# Side-chain swaps in a nanobody against a helix-turn-helix protein

A tryptophan, with its broad indole ring and hydrogen-bonding NH, is the most distinctive residue of the site considered here. It lies on a helix of the target, a helix-turn-helix domain-containing protein from Verrucomicrobiota, among hydrophobic residues, serines and arginines. All structures and binding effects described below are computed, not measured.

Target sequence: METSLSTESKPKLVDANGLLEVLFDKSSRPSVRWVRQMQAQRKIPYVKIGHLVRFDVEEVRQALSENCTVNPRRR

Starting nanobody (VHH) sequence: QVQLQESGGGLVQAGGSLRLSCAASGSIDIIIIAGWYRQAPGKQREFVAISVALFARYAGSVKGRFTISRDNAKNTVYLQMNSLEPEDTAVYYCNVETEDGDYWGQGTQVTVSA

Co-folded model of the target and the binder:
């Protein structure tokens, strides 16, 4: 479980389902499997908190905006 | 597997408009990321527009003139191109990412005459 954060300006951290709900409408929303592929391909940032993986929605949004082109090295 | 077919290219006078379509067929569930790229003679393929999540992004040279859109129910991606300039002359390629992989169309020629 995510630890309690202080009141300083901290980014909101969400799990993969929360990330997908914020970033995609239902008609274009991929599965958690897609999120794991993006992690494995290093196309989105993530944070490990113990055994949990969490995402900063704004950092992921920026990464998708910058890294959406097809990577010619990976097939 | 997924096959992409672009259409809507052709010859148009400068200042004119074209709408490109990219229809996806085959074993497709959803289009996660859709994009348009182009390649002019003697140049490398360049980014034009991308639609991902709840946003779209454009190359600076086309911003304000081109609009990417899509109809997910029809698995079709569009590029509305307005105020075309001779510098927009290129082969335009559709690219989509699904859960199963990335796919490219064969390209459609757009030629903008002075």
């Amino acid at each position: 479980m995510e630890t309690s954060l202080s009141t300083e300006s901290k980014p909101k951290l969400v799990d993969a389902n929360g990330l997908l709900e914020v970033l995609f409408d239902k008609s274009s929303r991929p599965s958690v499997r897609w999120v794991r592929q993006m992690q494995a391909q290093r196309k989105i940032p993530y944070v490990k908190i113990g055994h949990l993986v969490r995402f900063d929605v704004e950092e992921v949004r920026q990464a998708l905006s910058e890294n959406c082109t097809v990577n010619p090295r990976r097939r | 597997q997924v096959q992409l077919q672009e259409s809507g290219g052709g010859l148009v006078q400068a200042g004119g408009s074209l709408r490109l379509s990219c229809a996806a067929s085959g074993s497709i569930d959803i289009i996660i990321i859709a994009g348009w790229y182009r390649q002019a003679p003697g140049k490398q393929r360049e980014f034009v527009a991308i639609s991902v999540a709840l946003f779209a992004r454009y190359a600076g040279s086309v911003k304000g003139r081109f609009t990417i859109s899509r109809d997910n129910a029809k698995n079709t991606v569009y590029l509305q191109m307005n105020s075309l300039e001779p510098e927009d002359t290129a082969v335009y390629y559709c690219n989509v990412e699904t859960e199963d992989g990335d796919y490219w169309g064969q390209g459609t020629q757009v030629t903008v005459s002075a």

Residues are numbered sequentially along each chain, not by an antibody scheme. Each mutant is made from, and compared with, the best design so far, called the current lead. Initially this is the starting nanobody, which has no reliable modelled placement on the target.

## Ile32Val

Adding Ile32Val to the binder should make binding weaker. The swap shortens a CDR1 side chain by one carbon while keeping its branching. Neither design docks convincingly, so contacts cannot explain the loss, and Ile32 stays.

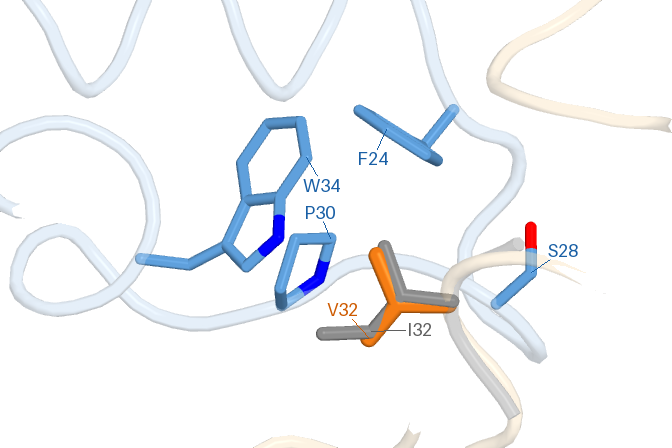
Ile32Val is shown with the old side chain in gray, the new one in orange, and target Phe24, Ser28, Pro30 and Trp34 in blue. Dashes in these pictures mark polar contacts in a single prediction; the text follows the consensus of the predictions, so the two can differ.

## Ile30Asp

The Ile30Asp form of the binder is predicted to grip the target less tightly. A hydrophobic CDR1 residue becomes a carboxylate, which is costly to remove from water. Without a dependable model of either complex the cause remains open, and the swap is dropped.

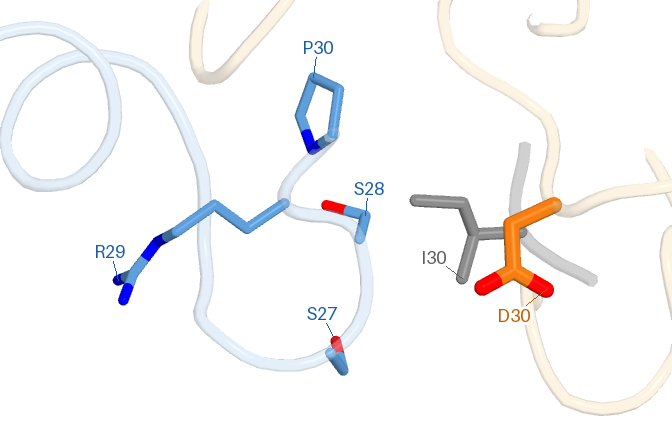
Ile30Asp is shown with target Ser27, Ser28, Arg29 and Pro30.

## Ala53Thr + Arg57Glu

Applied to the current lead, Ala53Thr + Arg57Glu is expected to disfavor binding. One swap enlarges a small CDR2 residue and the other reverses a charge in the same loop. The binder's placement is still uncertain, and neither swap can be blamed alone. Both are discarded.

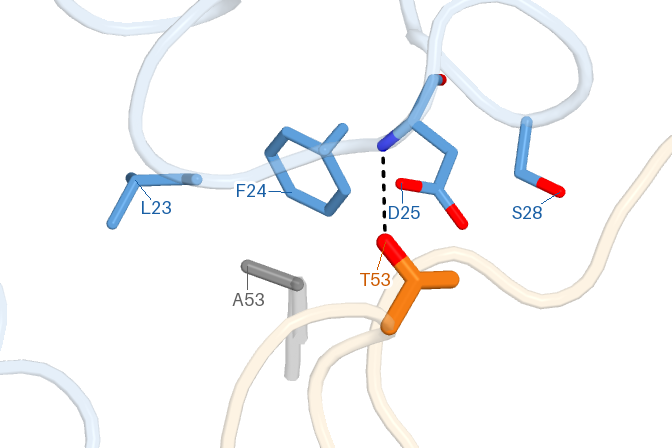
Ala53Thr is shown with target Leu23, Phe24, Asp25 and Ser28, the old binder laid onto the new pose.

## Phe55Leu

Adding Phe55Leu should make binding tighter. The nanobody now takes up a defined position, with Leu55 of CDR2 resting against Arg61 and Ser65, one turn apart on a target helix. This surface plausibly accommodates a smaller side chain more readily than a rigid aromatic ring. The mutant becomes the current lead.

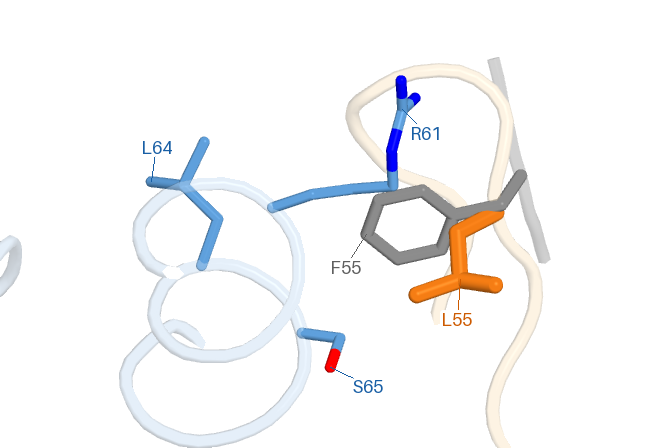
Phe55Leu is shown with target Arg61, Leu64 and Ser65.

## Ile30Val

The Ile30Val form is predicted to hold the target about as tightly as the current lead. Binder Ile30 lies against Ser28 and Arg29 in a target loop, whereas valine meets Ser27 and Ser28. The shorter side chain seems to trade one contact for another of similar worth, and the lead is unchanged.

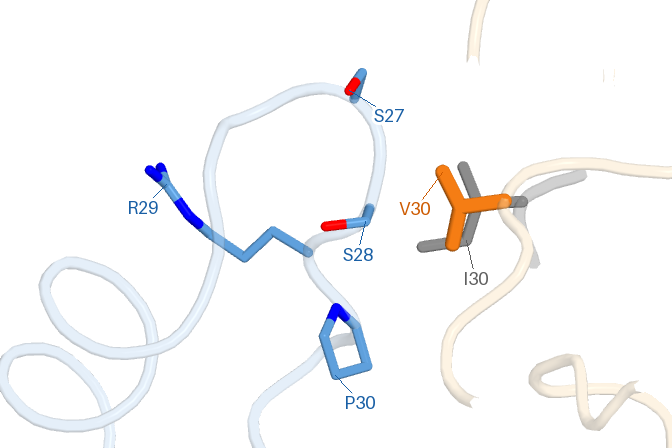
Ile30Val is shown with target Ser27, Ser28, Arg29 and Pro30.

## Ile30Met + Ile32Arg

Applied to the current lead, Ile30Met + Ile32Arg strongly disfavors modelled binding. In the lead, Ile30 touches target Ser28 and Arg29, and Ile32 nestles against target Phe24, Pro30 and Trp34. The mutant cannot be placed reliably. Forcing a long, charged arginine into that hydrophobic cluster is a likely cause, although methionine may contribute. Neither swap is kept.

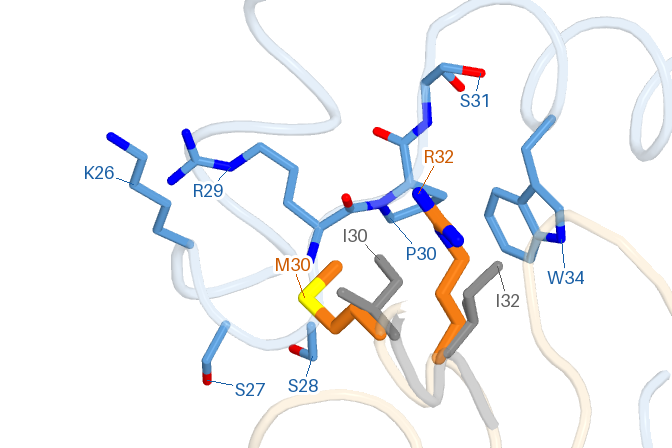
Ile30Met and Ile32Arg are shown with target Lys26 through Ser31 and Trp34, the mutant laid onto the earlier design's pose.

## Ile33Leu + Ala53Ser

Adding Ile33Leu + Ala53Ser should make binding much weaker. Ile33 of CDR1 contacts target Trp34 and Cys68, while Ala53 of CDR2 sits against target Leu23 and Phe24 and hydrogen-bonds through its backbone to target Arg61. After the swaps, no convincing complex emerges. Altered branching at one hydrophobic contact, a hydroxyl at the other, or both could be responsible, and the lead stands.

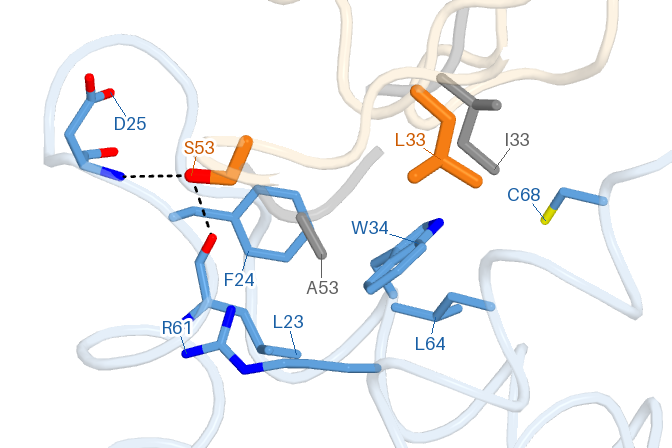
Ile33Leu and Ala53Ser are shown with target residues including Leu23, Phe24, Trp34, Arg61 and Cys68.

## Ile30Val + Glu99Asn

The Ile30Val + Glu99Asn form is predicted to grip the target more tightly. Here Val30 retains the isoleucine's contacts with target Ser28 and Arg29. In CDR3, Asn99 preserves the glutamate's packing against target Pro30 and its hydrogen bonds to the side chain and backbone of target Ser31, but gives up a salt bridge to target Arg33.

Because Ile30Val alone makes little difference to the same lead, the gain probably depends on Asn99. The contacts do not show why, though a neutral amide may form the same hydrogen bonds at a lower cost of shedding water. Both swaps are carried forward.

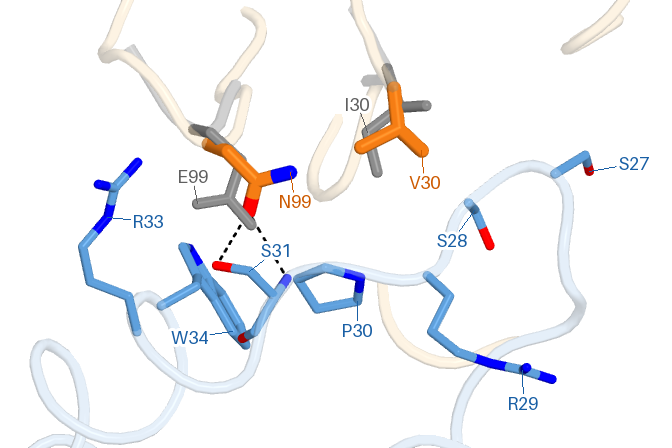
Ile30Val and Glu99Asn are shown with target Ser27 through Ser31, Arg33 and Trp34.

## Leu55Tyr + Glu97Phe

Applied to the current lead, Leu55Tyr + Glu97Phe is expected to disfavor binding sharply. Leu55 lies against target Arg61 and Ser65, and Glu97 of CDR3 hydrogen-bonds to target Trp34. The mutant has no trustworthy placement. Phenylalanine cannot replace that hydrogen bond, and tyrosine returns a ring to position 55, so either could do harm. Both are set aside.

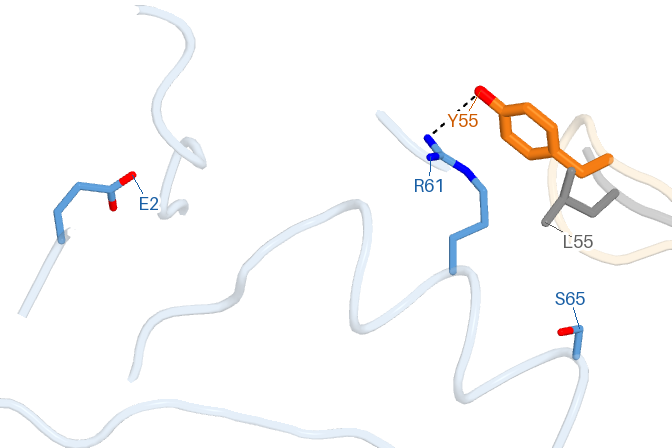
Leu55Tyr is shown with target Glu2, Arg61 and Ser65.

## Ile33Leu

Adding Ile33Leu by itself should make binding weaker. Isoleucine fits against target Trp34 and Cys68, whereas leucine leaves the binder's position uncertain. Since the two residues are isomers, this contact appears to depend on shape as well as hydrophobicity. The lead retains Ile33.

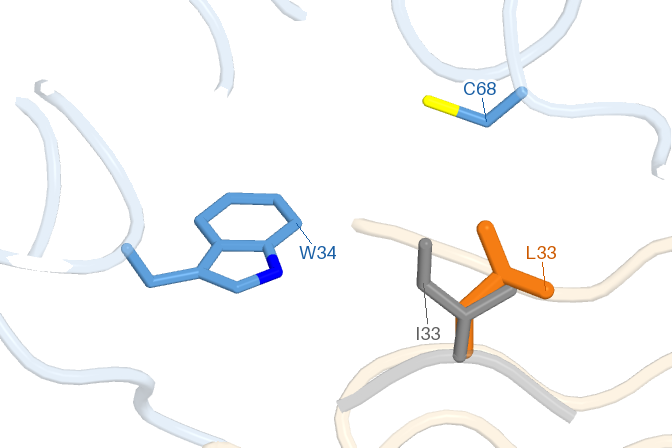
Ile33Leu is shown with target Trp34 and Cys68.

## Leu55Phe + Glu97Leu

The Leu55Phe + Glu97Leu form is predicted to grip the target far less tightly. The original ring replaces the leucine beside target Arg61 and Ser65, position 97 loses the carboxylate that bonds to target Trp34, and the complex is no longer well defined. Aromatic bulk and a missing hydrogen bond again arrive together, so their effects cannot be separated. Neither swap is adopted.

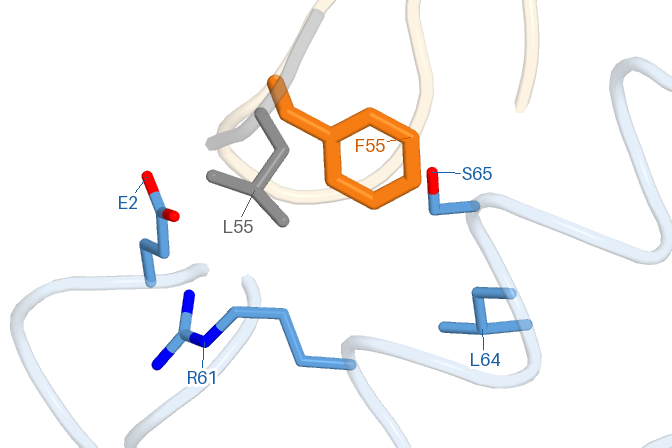
Leu55Phe is shown with target Glu2, Arg61, Leu64 and Ser65.

## Leu54Gly

Applied to the current lead, Leu54Gly favors modelled binding. Leu54 of CDR2 only grazes target Leu23, Asp25 and Arg61, and glycine keeps just a faint contact with Leu23. Little packing is therefore sacrificed. Glycine's backbone freedom may help the loop seat its neighbouring residues, although the contacts alone do not account for the gain. This mutant becomes the current lead.

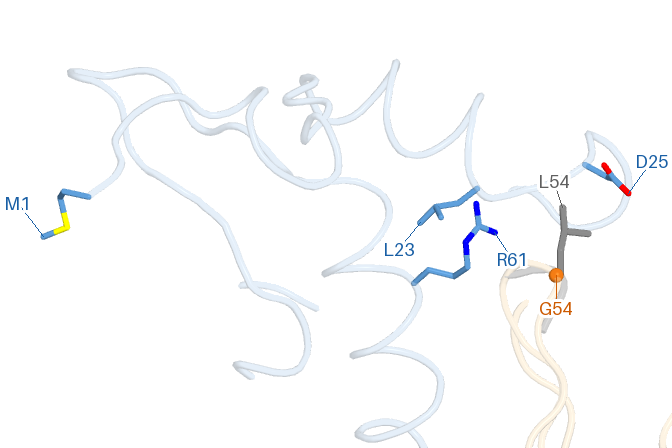
Leu54Gly is shown with target Met1, Leu23, Asp25 and Arg61.

## Arg57Tyr + Glu97Thr

Adding Arg57Tyr + Glu97Thr should make binding much weaker. Tyr57 still lies against target Ser65 but lacks the arginine's hydrogen bond to that residue's backbone. Thr97 merely brushes target Trp34, to which the longer glutamate hydrogen-bonds.

The disturbance also spreads. Binder Ile33 loses contact with target Trp34, and binder Ile50 gains one with target Ser65. Framework Tyr37 gives up its packing against target Val70 and its hydrogen bond to that backbone, bonding instead to the backbone of target Cys68. The polar contacts of Arg57, Glu97 or both thus seem to keep the wider interface aligned, and both residues stay.

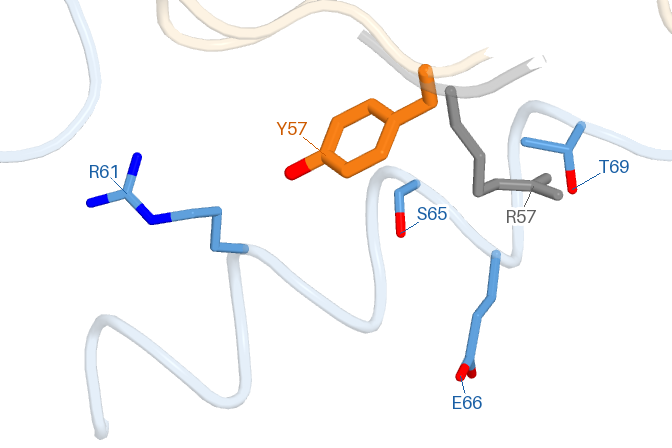
Arg57Tyr is shown with target Arg61, Ser65, Glu66 and Thr69.

## Ala53Tyr

The Ala53Tyr form is predicted to hold the target far less tightly. Alanine tucks against target Leu23 and Phe24, with its backbone close enough to hydrogen-bond to target Arg61. With tyrosine, no credible docking is found. A space suited to a methyl group probably cannot take a phenol ring, and the lead keeps Ala53.

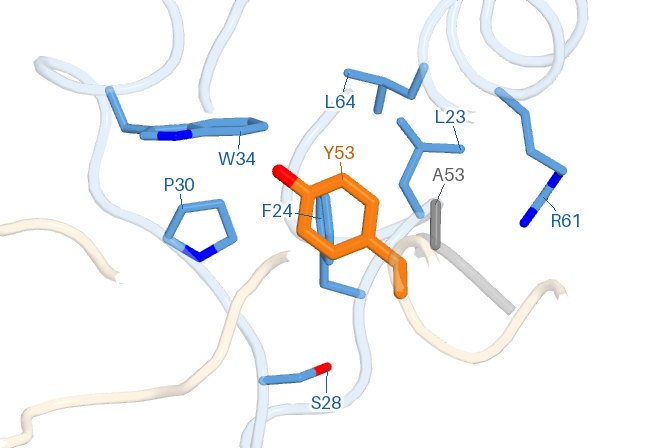
Ala53Tyr is shown with target residues including Leu23, Phe24, Trp34 and Arg61, the mutant laid onto the earlier design's pose.

## Ala56Ser + Asp102Asn

Applied to the current lead, Ala56Ser + Asp102Asn is expected to favor binding. The pair adds a hydroxyl to CDR2 and removes a negative charge from CDR3. Neither position touches the target consistently before or after, so the contacts offer no explanation and neither swap can be singled out. Both enter the current lead.

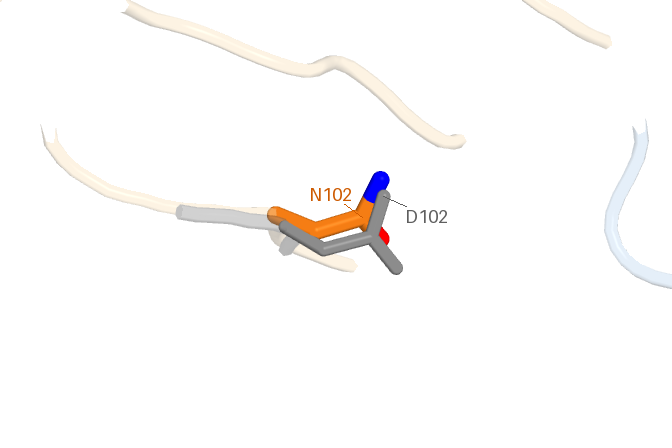
Asp102Asn is shown with no target residue near enough to be drawn.

## Leu55Asn

Adding Leu55Asn should make binding tighter. Leucine touches target Arg61 and Ser65, whereas asparagine touches only Arg61, so added contacts do not explain the gain. A compact polar amide may suit this polar stretch of helix better than a hydrocarbon does, which is consistent with the earlier preference for leucine over phenylalanine. The swap is kept.

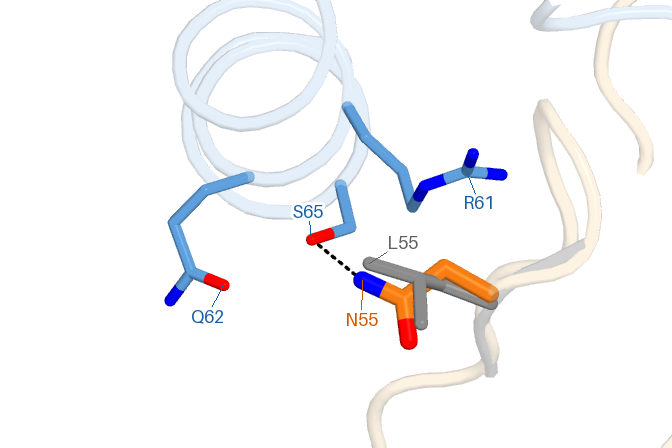
Leu55Asn is shown with target Arg61, Gln62 and Ser65.

## The resulting design and its interface

The best design overall carries Ile30Val + Leu54Gly + Phe55Asn + Ala56Ser + Glu99Asn + Asp102Asn. It is predicted to bind far better than the starting nanobody, and its interface is modelled with confidence.

Final sequence: QVQLQESGGGLVQAGGSLRLSCAASGSIDVIIIAGWYRQAPGKQREFVAISVAGNSRYAGSVKGRFTISRDNAKNTVYLQMNSLEPEDTAVYYCNVETNDGNYWGQGTQVTVSA

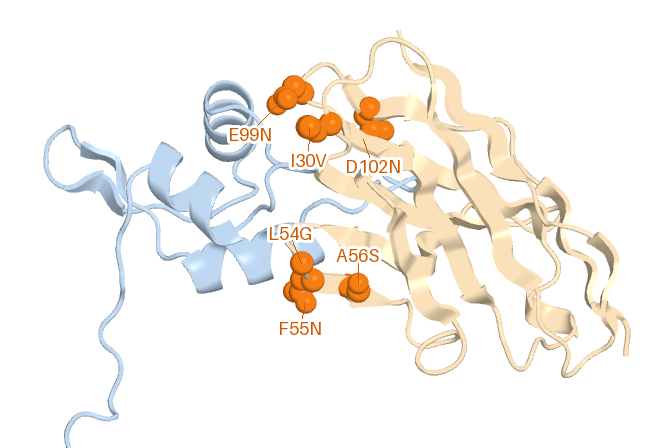
The whole final complex is shown with the target in pale blue, the binder in pale orange, and side chains that differ from the start as orange spheres.

The predictions favor a binder that meets target Trp34 with both hydrophobic packing and a hydrogen bond. Binder Ile32 and Ile33 supply the packing, extending it to target Phe24, Pro30 and Cys68, while Glu97 supplies the acceptor. Along the adjacent target loop, they favor valine or isoleucine at binder position 30 and asparagine at 99, which bonds to target Ser31.

In CDR2, the preferred pattern is a small alanine at 53 against target Leu23 and Phe24, glycine at 54, a compact polar residue at 55 beside target Arg61, and arginine at 57 reaching the backbone of target Ser65. Ser56 and Asn102 are supported only as a pair. Several unvaried binder residues complete the modelled interface: Tyr37, Gln44, Phe47, Ile50, Val52 and Trp104 line the target between Leu64 and Arg73, and Asn72 bonds to target Ser27.

The predictions argue against shortening Ile32, rebranching Ile33, or placing aspartate at 30 or an aromatic ring at 53 or 55. They also disfavor mutants with a charge at 32, a hydroxyl-bearing serine or threonine at 53, or a replacement for Arg57 or Glu97, although that evidence comes only from paired swaps.